The binder covers a helical face of an Hpt domain-containing protein from Roseobacteraceae. On this surface, leucine, isoleucine and aromatic side chains lie among several acidic ones. The binder is a nanobody of 120 residues that meets the target with its three variable loops, CDR1, CDR2 and CDR3.

The target sequence is: MCRQISRSPLQRLLVAIGGGRDDLDELRSEYLSMAPELVQRLIGAHARGDLETLRITAHELKYNARDFGAEDLADLCEALERRARQGADIDRGELDKIAAAEENARVLLARLDLSDV

The starting nanobody is: QVQLQESGGGLVQPGGSLRLSCAASGSIFRIYAMGWYRQTPGNQRELVATIYSSGTTNYADSLKGRFTISRENAENTVYLQMNSLKPEDTAIYYCKYLARHDEGYMTTYWGQGTQVTVSS

Computed backbone of the complex, before any changes:
């Protein structure tokens, strides 16, 4: 499956912050640091059966991923958030997909030339 | 609802100092950048200084050395120390926060502005 960073959300974010590419680069750096930590929190919460932490963490990662155009990751997080809210059983495979999508998005976003946004 | 409250503006003689502060309240999940801009009549707002969550600072070239931006992490407060003030620094000073709302969206918040007047 092809995984890529959508440019449209980044363009909206750049407009919202006033067009400063230095600001966008700082926001990217914050995302790249935070996203792997959120994935580890999801894994820990699942292992403990802590659905509330799972839901909140999925919610947070979803919006961060959307801001940076990691649409596949965002969609997976939205589905996880919905299942956790409904009290549904969540298997480890769903978290493994999120972890893989986060790693892929992280690599692509780190390489992205922000001058092209 | 997010609100930014500026304080510290006023009238000062040339060569004097002022310290501006701006505090944020309301539904803010995370603050990514805090900054100061200024505006004179007939002109667009211009950057004065920005401080990022990383601690990185950025200053307008013309103001380097006279103004210092700093933050108080525990109180969501940004400061601008303005030294060696000149009549040309007379302007409305606005704080700007770049932040994620509790509902998840990223946005920019602006204060209402505080007048700084430097005159003899």
């Amino acid at each position: 499956m092809c995984r890529q960073i959508s440019r449209s959300p980044l363009q909206r974010l750049l407009v919202a912050i006033g067009g400063g590419r230095d600001d966008l680069d700082e926001l990217r750096s914050e995302y790249l640091s935070m996203a792997p930590e959120l994935v580890q929190r999801l894994i820990g919460a699942h292992a403990r059966g802590d659905l509330e932490t799972l839901r909140i963490t999925a919610h947070e990662l979803k919006y961060n991923a959307r801001d940076f155009g990691a649409e596949d990751l965002a969609d997976l997080c939205e589905a996880l958030e919905r299942r956790a809210r409904q009290g549904a059983d969540i298997d480890r495979g769903e978290l493994d997909k999120i972890a893989a999508a986060e790693e892929n998005a992280r690599v692509l976003l780190a390489r992205l030339d922000l001058s092209d946004v | 609802q997010v609100q930014l409250q500026e304080s510290g503006g006023g009238l000062v003689q040339p060569g004097g100092s002022l310290r501006l502060s701006c505090a944020a309240s309301g539904s803010i999940f995370r603050i990514y950048a805090m900054g100061w801009y200024r505006q004179t009549p007939g002109n667009q707002r211009e950057l004065v200084a920005t401080i990022y969550s990383s601690g990185t600072t950025n200053y307008a070239d013309s103001l380097k050395g006279r103004f210092t931006i700093s933050r108080e992490n525990a109180e969501n407060t940004v400061y601008l120390q303005m030294n060696s003030l000149k009549p040309e620094d007379t302007a409305i000073y606005y704080c700007k926060y770049l932040a994620r709302h509790d509902e998840g969206y990223m946005t920019t918040y602006w204060g209402q502005g505080t007048q700084v007047t430097v005159s003899s």

Numbering runs sequentially along each chain and follows no antibody scheme. All structures and binding changes here are computed from modelled interfaces, with nothing measured. Each step makes one or more replacements in the current lead, the best design up to that point.

Consider first R100L, in CDR3, where the arginine forms a salt bridge with target D67 and a hydrogen bond to target N64. Relative to the starting design, predicted affinity is lowered, and the arginine stays. The variant cannot be placed on the target with confidence. Leucine offers neither charge nor a side-chain donor, which probably leaves those polar groups without a partner.

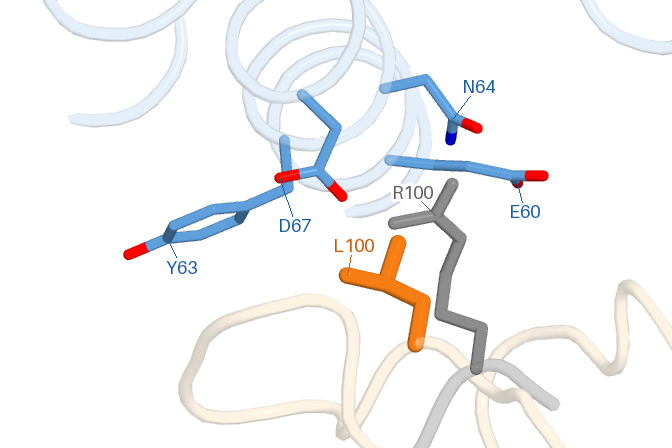
R100L beside target E60, Y63, N64 and D67, with the old side chain gray, the new one orange and target residues blue. Each close-up shows one of several predicted models, with close polar atoms joined by dashes; the text follows the consensus of the predictions, so the two can differ.

The next step evaluates Y32L in CDR1, whose tyrosine rests against target L27 and E30. This binder is predicted to bind more weakly than the current lead and is set aside. Its position is uncertain, but the result suggests that hydrophobicity alone cannot stand in for tyrosine's ring and hydroxyl.

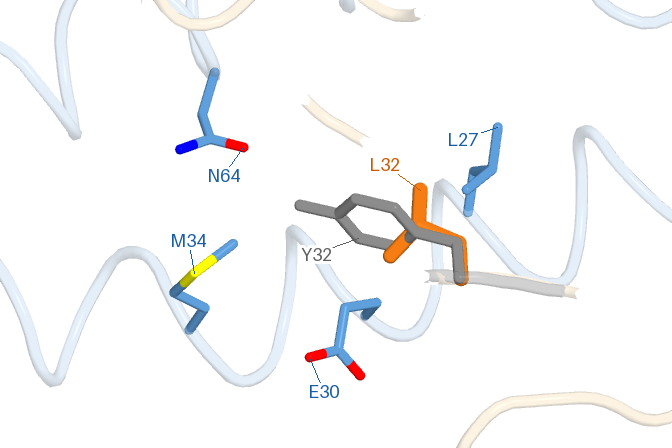
Y32L laid onto the earlier design's pose, with target L27, E30, M34 and N64.

E103I replaces a CDR3 glutamate that only grazes target Y63. The computed verdict is essentially no change, so the current lead stands. Isoleucine finds no lasting partner. Elsewhere, hydrogen bonds to target E26 and H59 appear while binder Y32 leaves target L27 and binder R100 releases target N64, changes that may roughly cancel.

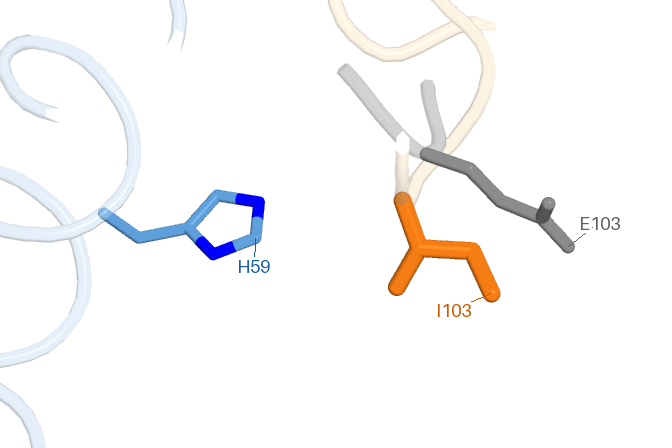
E103I with target H59.

Y52H alters a CDR2 tyrosine that hydrogen-bonds to target D23 and lies against target E26. In silico, affinity declines relative to the current lead, and the replacement is dropped. No reliable arrangement of the complex emerges. The smaller, more polar histidine may cover this stretch of helix less well.

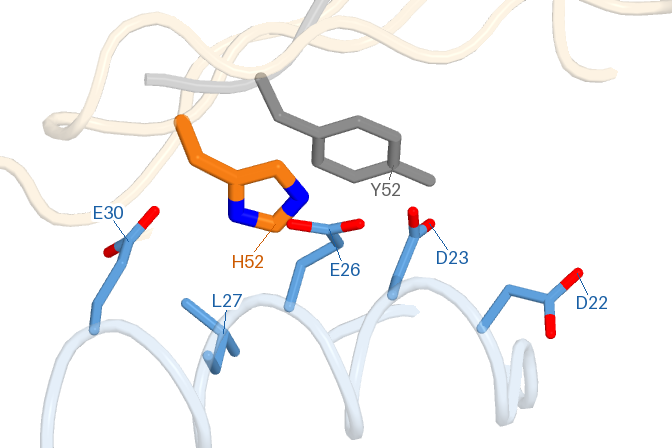
Y52H with target D22, D23, E26, L27 and E30.

E103D shortens the glutamate that skims target Y63 by one methylene group. The replacement is predicted to strengthen the interaction, and the variant becomes the current lead. The aspartate hydrogen-bonds to target H59 and settles against target Y63, with a backbone hydrogen bond there too. Binder S54 and Y105 pick up target E30 and R12 respectively, although some other contacts lapse. The shorter side chain plausibly positions its carboxylate while letting the loop draw close.

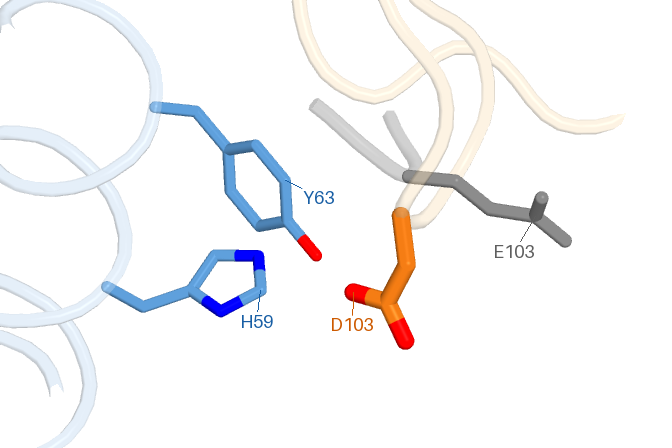
E103D with target H59 and Y63.

Consider S53T, T56S and Y105S together. In CDR2, S53 hydrogen-bonds to target E30, and T56 both bonds to and leans on target E26; in CDR3, Y105 lies against target R12. Predicted affinity is lowered, and none is kept. T53 preserves its hydrogen bond, but S56 hardly reaches the target and S105 loses hold of it. The two truncations are plausible causes, though their effects cannot be separated.

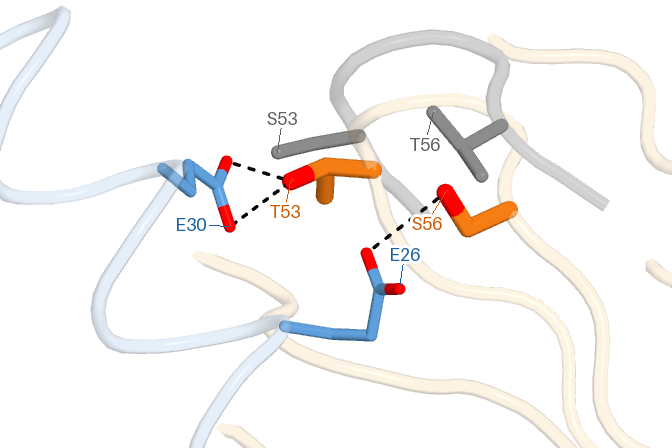
S53T and T56S with target E26 and E30.

D102E lengthens a CDR3 aspartate in marginal contact with target H59. On evaluation, this binder is expected to bind more weakly than the current lead, so the aspartate remains. The glutamate's contact is just as marginal and does not explain the result. Contacts with target R12, L27 and E30 disappear elsewhere, which may reflect a small change in seating.

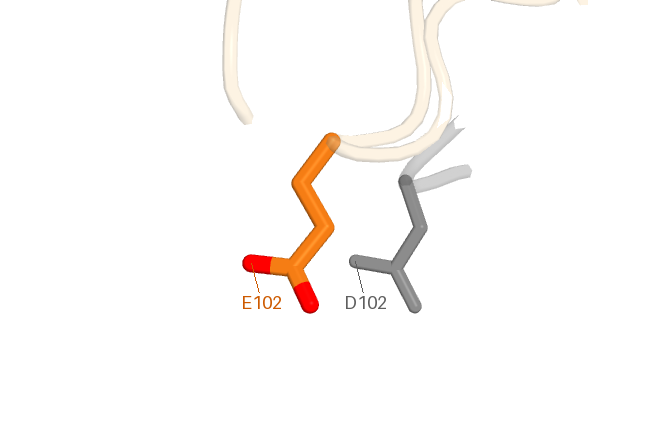
D102E, with no target residue near enough to be drawn.

R30F, K96I and Y105E replace a CDR1 arginine paired with target E60, a CDR3 lysine bonded to the backbone of target I17, and the tyrosine beside target R12. The computed call is a large loss, and all three are discarded. F30 rests on target E60, I96 has no stable contact, and E105 forms a salt bridge with target R12. That new ion pair apparently cannot repay the polar links lost. Each replacement also makes the binder more negative, which probably suits this acidic face poorly.

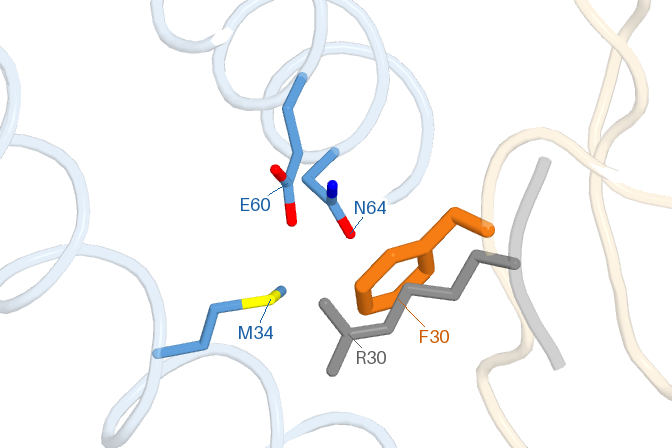
R30F with target M34, E60 and N64.

R100Y, M106L and T108R all fall in CDR3. In the current lead, R100 pairs with target D67 and lies along Y63, M106 touches target L13, L27 and D67, and T108 bonds to the backbone of target A16. In silico, affinity declines steeply, and the set is rejected. The modelled complex is too uncertain to show new contacts, and this step alone cannot apportion the loss.

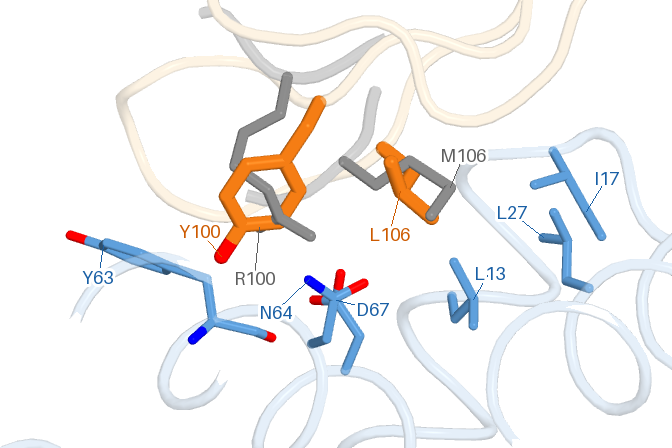
M106L and R100Y with target L13, I17, L27, Y63, N64 and D67.

R100Y is then made alone, removing the same arginine from target D67 and Y63. It is predicted to weaken the interaction greatly and is not retained. Again there is no dependable placement. This replacement could by itself account for the preceding loss, leaving M106L and T108R unjudged. Since neither leucine nor tyrosine serves here, the positive charge facing target D67 is probably what matters.

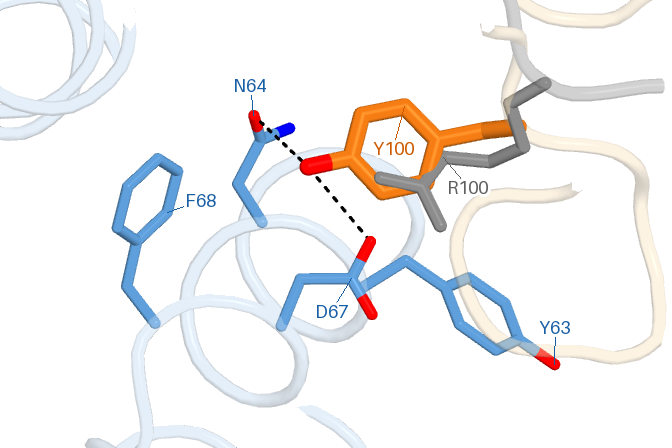
R100Y with target Y63, N64, D67 and F68.

Consider Y52I, H101L and T107G. The tyrosine bonds to target D23 and lies against E26; in CDR3, H101 has no persistent contact and T107 just brushes target A16. Predicted affinity is raised, and all three enter the current lead. I52 sits against target D23, while L101 and G107 make no regular contact.

The nanobody also shifts on the surface. Its R30 trades target E60 for E30 and N64, its F29 gains target Y63, and its K96 and L98 let go of target I17. The tyrosine's hydrogen bond thus seems dispensable in this setting, and isoleucine may supply nonpolar contact that histidine could not. No single replacement can be credited, however.

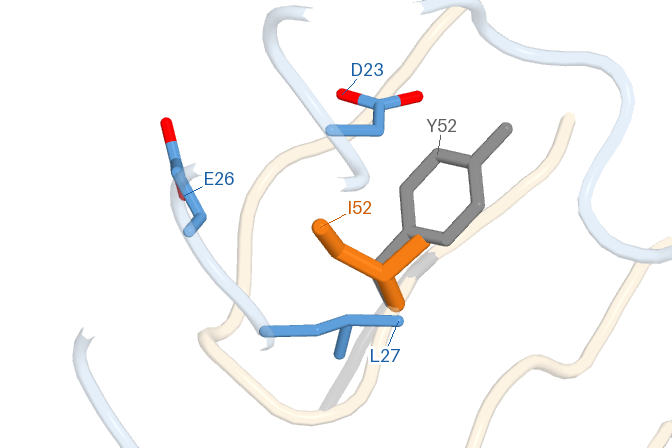
Y52I, with the old binder laid onto the new pose, beside target D23, E26 and L27.

Y32F removes the hydroxyl from a tyrosine that now nestles among target L13, L27, D67 and F68 and hydrogen-bonds to D67. This binder is computed to bind far more weakly than the current lead, and tyrosine is retained. The variant has no well-defined position. As the ring is unchanged, the hydroxyl appears critical, probably because it satisfies a carboxylate at the edge of a hydrophobic patch.

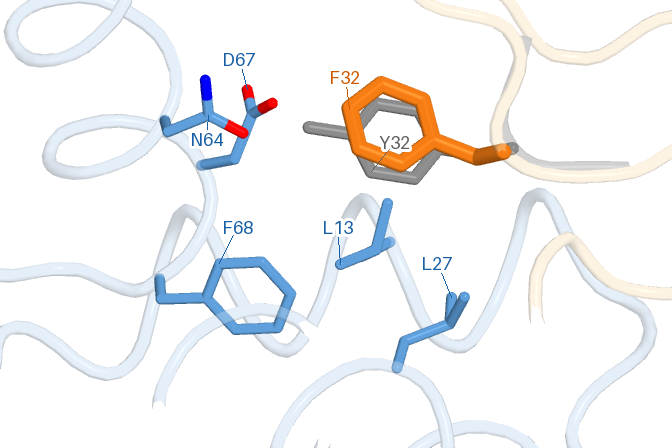
Y32F with target L13, L27, N64, D67 and F68.

Y105G strips away a CDR3 side chain that has had no consistent target contact since the shift. The predicted call is no appreciable change, and the current lead stays. Glycine likewise makes no lasting contact, while binder I52 gains target E26. In this orientation the ring seems to contribute little.

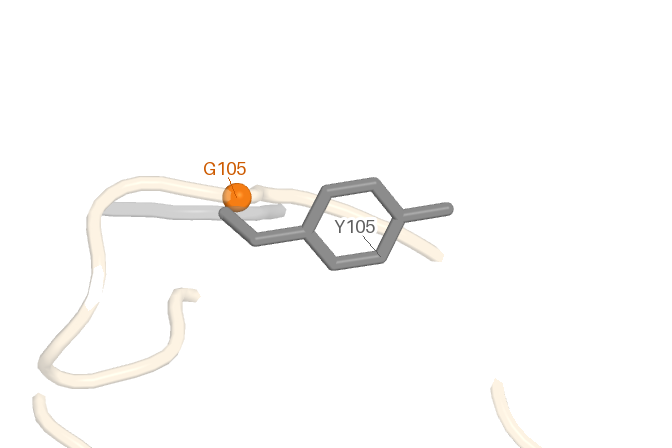
Y105G, with no target residue close enough to show.

F29S replaces a CDR1 phenylalanine that lies across target H59, E60, Y63 and N64. In silico, affinity improves, and the serine is carried forward. It has no steady partner itself, but binder I52 reaches target E26, binder M106 reaches target D67, and binder D102 gains a backbone hydrogen bond to target H59. The bulky ring may have kept the other loops from settling, so extensive contact need not mean favorable contact.

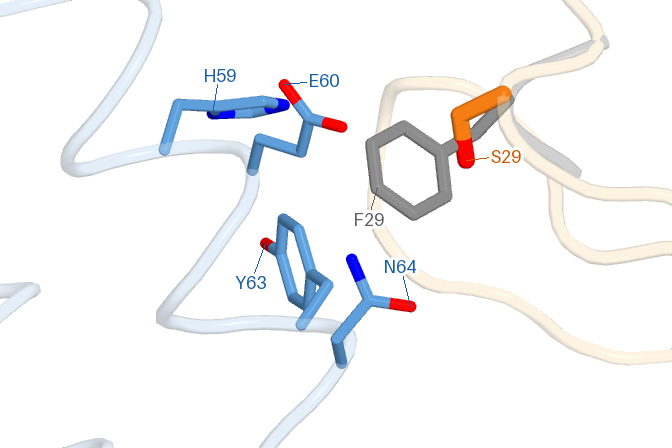
F29S with target H59, E60, Y63 and N64.

Y32L, S53G and D102Y change one residue in each loop. Y32 occupies the hydrophobic patch and bonds to target D67, S53 bonds to target E30, and D102 has its backbone link to target H59. The combination is expected to weaken the interaction severely and is abandoned. Its contacts cannot be read with any assurance. The earlier results at position 32 make Y32L the likeliest cause, though the others may contribute.

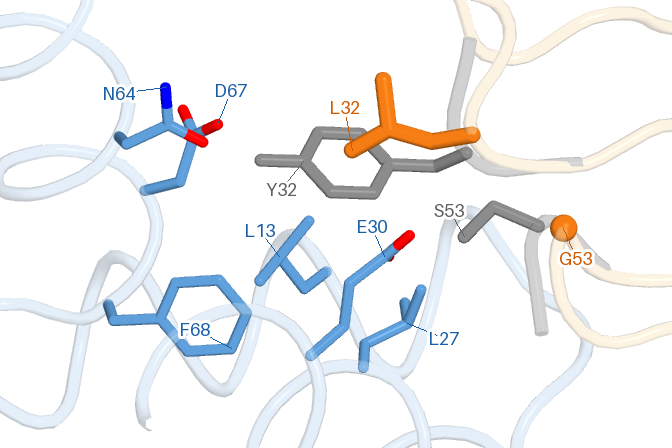
Y32L and S53G with target L13, L27, E30, N64, D67 and F68.

Consider S53Q, T56H and K96F. The serine and threonine hydrogen-bond to target E30 and E26 respectively, and the lysine lightly touches target A16. Predicted affinity is sharply lowered, leaving the current lead in place. Q53 keeps its bond and adds target L27, H56 bonds to target D23 and rests on E26, and F96 remains peripheral. These contacts do not explain the loss; crowding in CDR2 and removal of a positive charge are both possibilities.

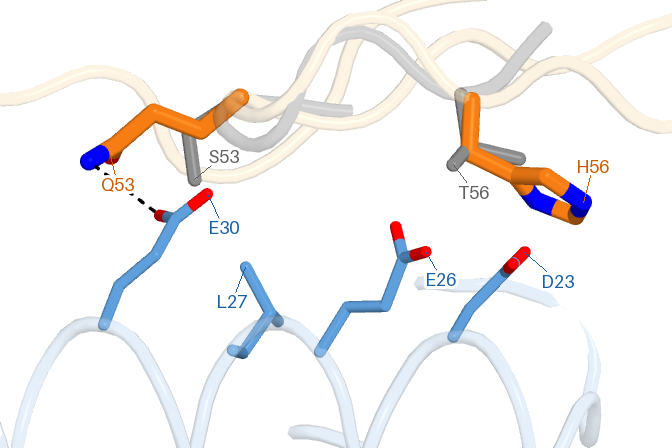
S53Q and T56H with target D23, E26, L27 and E30.

A33G removes a CDR1 methyl group in faint contact with target I17. This binder is predicted to bind more strongly than the current lead and takes its place. Glycine has no sustained contact, but binder L98 returns to target I17. The freed space or added backbone flexibility may let these nonpolar side chains meet.

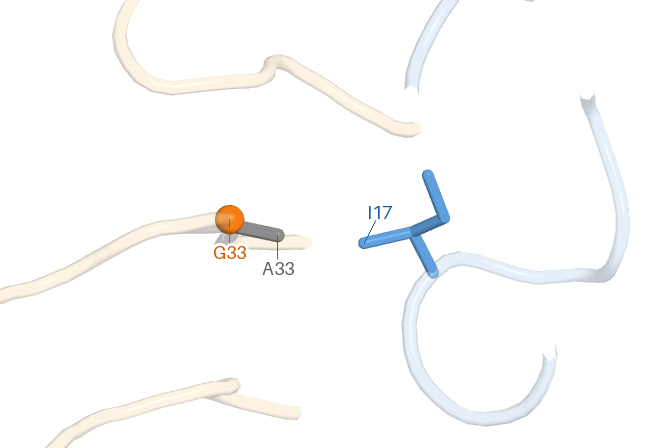
A33G with target I17.

The best design overall carries F29S, A33G, Y52I, H101L, E103D and T107G. It is predicted to bind far better than the starting nanobody, through a confidently modelled interface.

Its sequence is: QVQLQESGGGLVQPGGSLRLSCAASGSISRIYGMGWYRQTPGNQRELVATIISSGTTNYADSLKGRFTISRENAENTVYLQMNSLKPEDTAIYYCKYLARLDDGYMGTYWGQGTQVTVSS

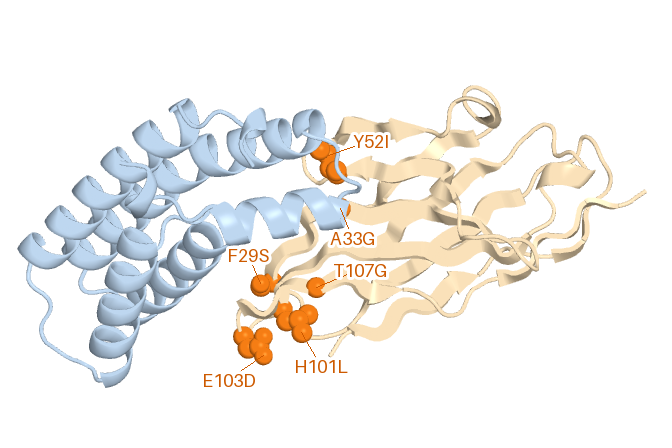
The whole final complex, with the target pale blue, the binder pale orange and side chains that differ from the start as orange spheres.

The predictions favor, above all, a binder that attends to target D67 and the hydrophobic patch beside it. Binder position 32 calls for tyrosine, with its ring against target L13, L27 and F68 and its hydroxyl on D67. Position 100 calls for arginine to pair with the same carboxylate. Around this center, binder L98 and M106 provide nonpolar cover for target R12, L13, A16 and I17.

Along the acidic stretch, the favored design meets target E30 with binder R30 and the small polar S53 and S54, lays aliphatic I52 across target D23, E26 and L27, and bonds N58 to target D23. Near target H59 and Y63, the predictions prefer aspartate to glutamate at binder positions 102 and 103. They also prefer small residues at 29 and 33, apparently to let neighboring loops close in, while 105 tolerates loss of its side chain in the shifted orientation.

The clearest things to avoid are removing the hydroxyl at 32 and the charge at 100. Less certainly, because the evidence comes from combined replacements, the predictions disfavor exchanging binder R30 or K96 for hydrophobic residues and resizing the hydrogen-bonding side chains at 53 and 56.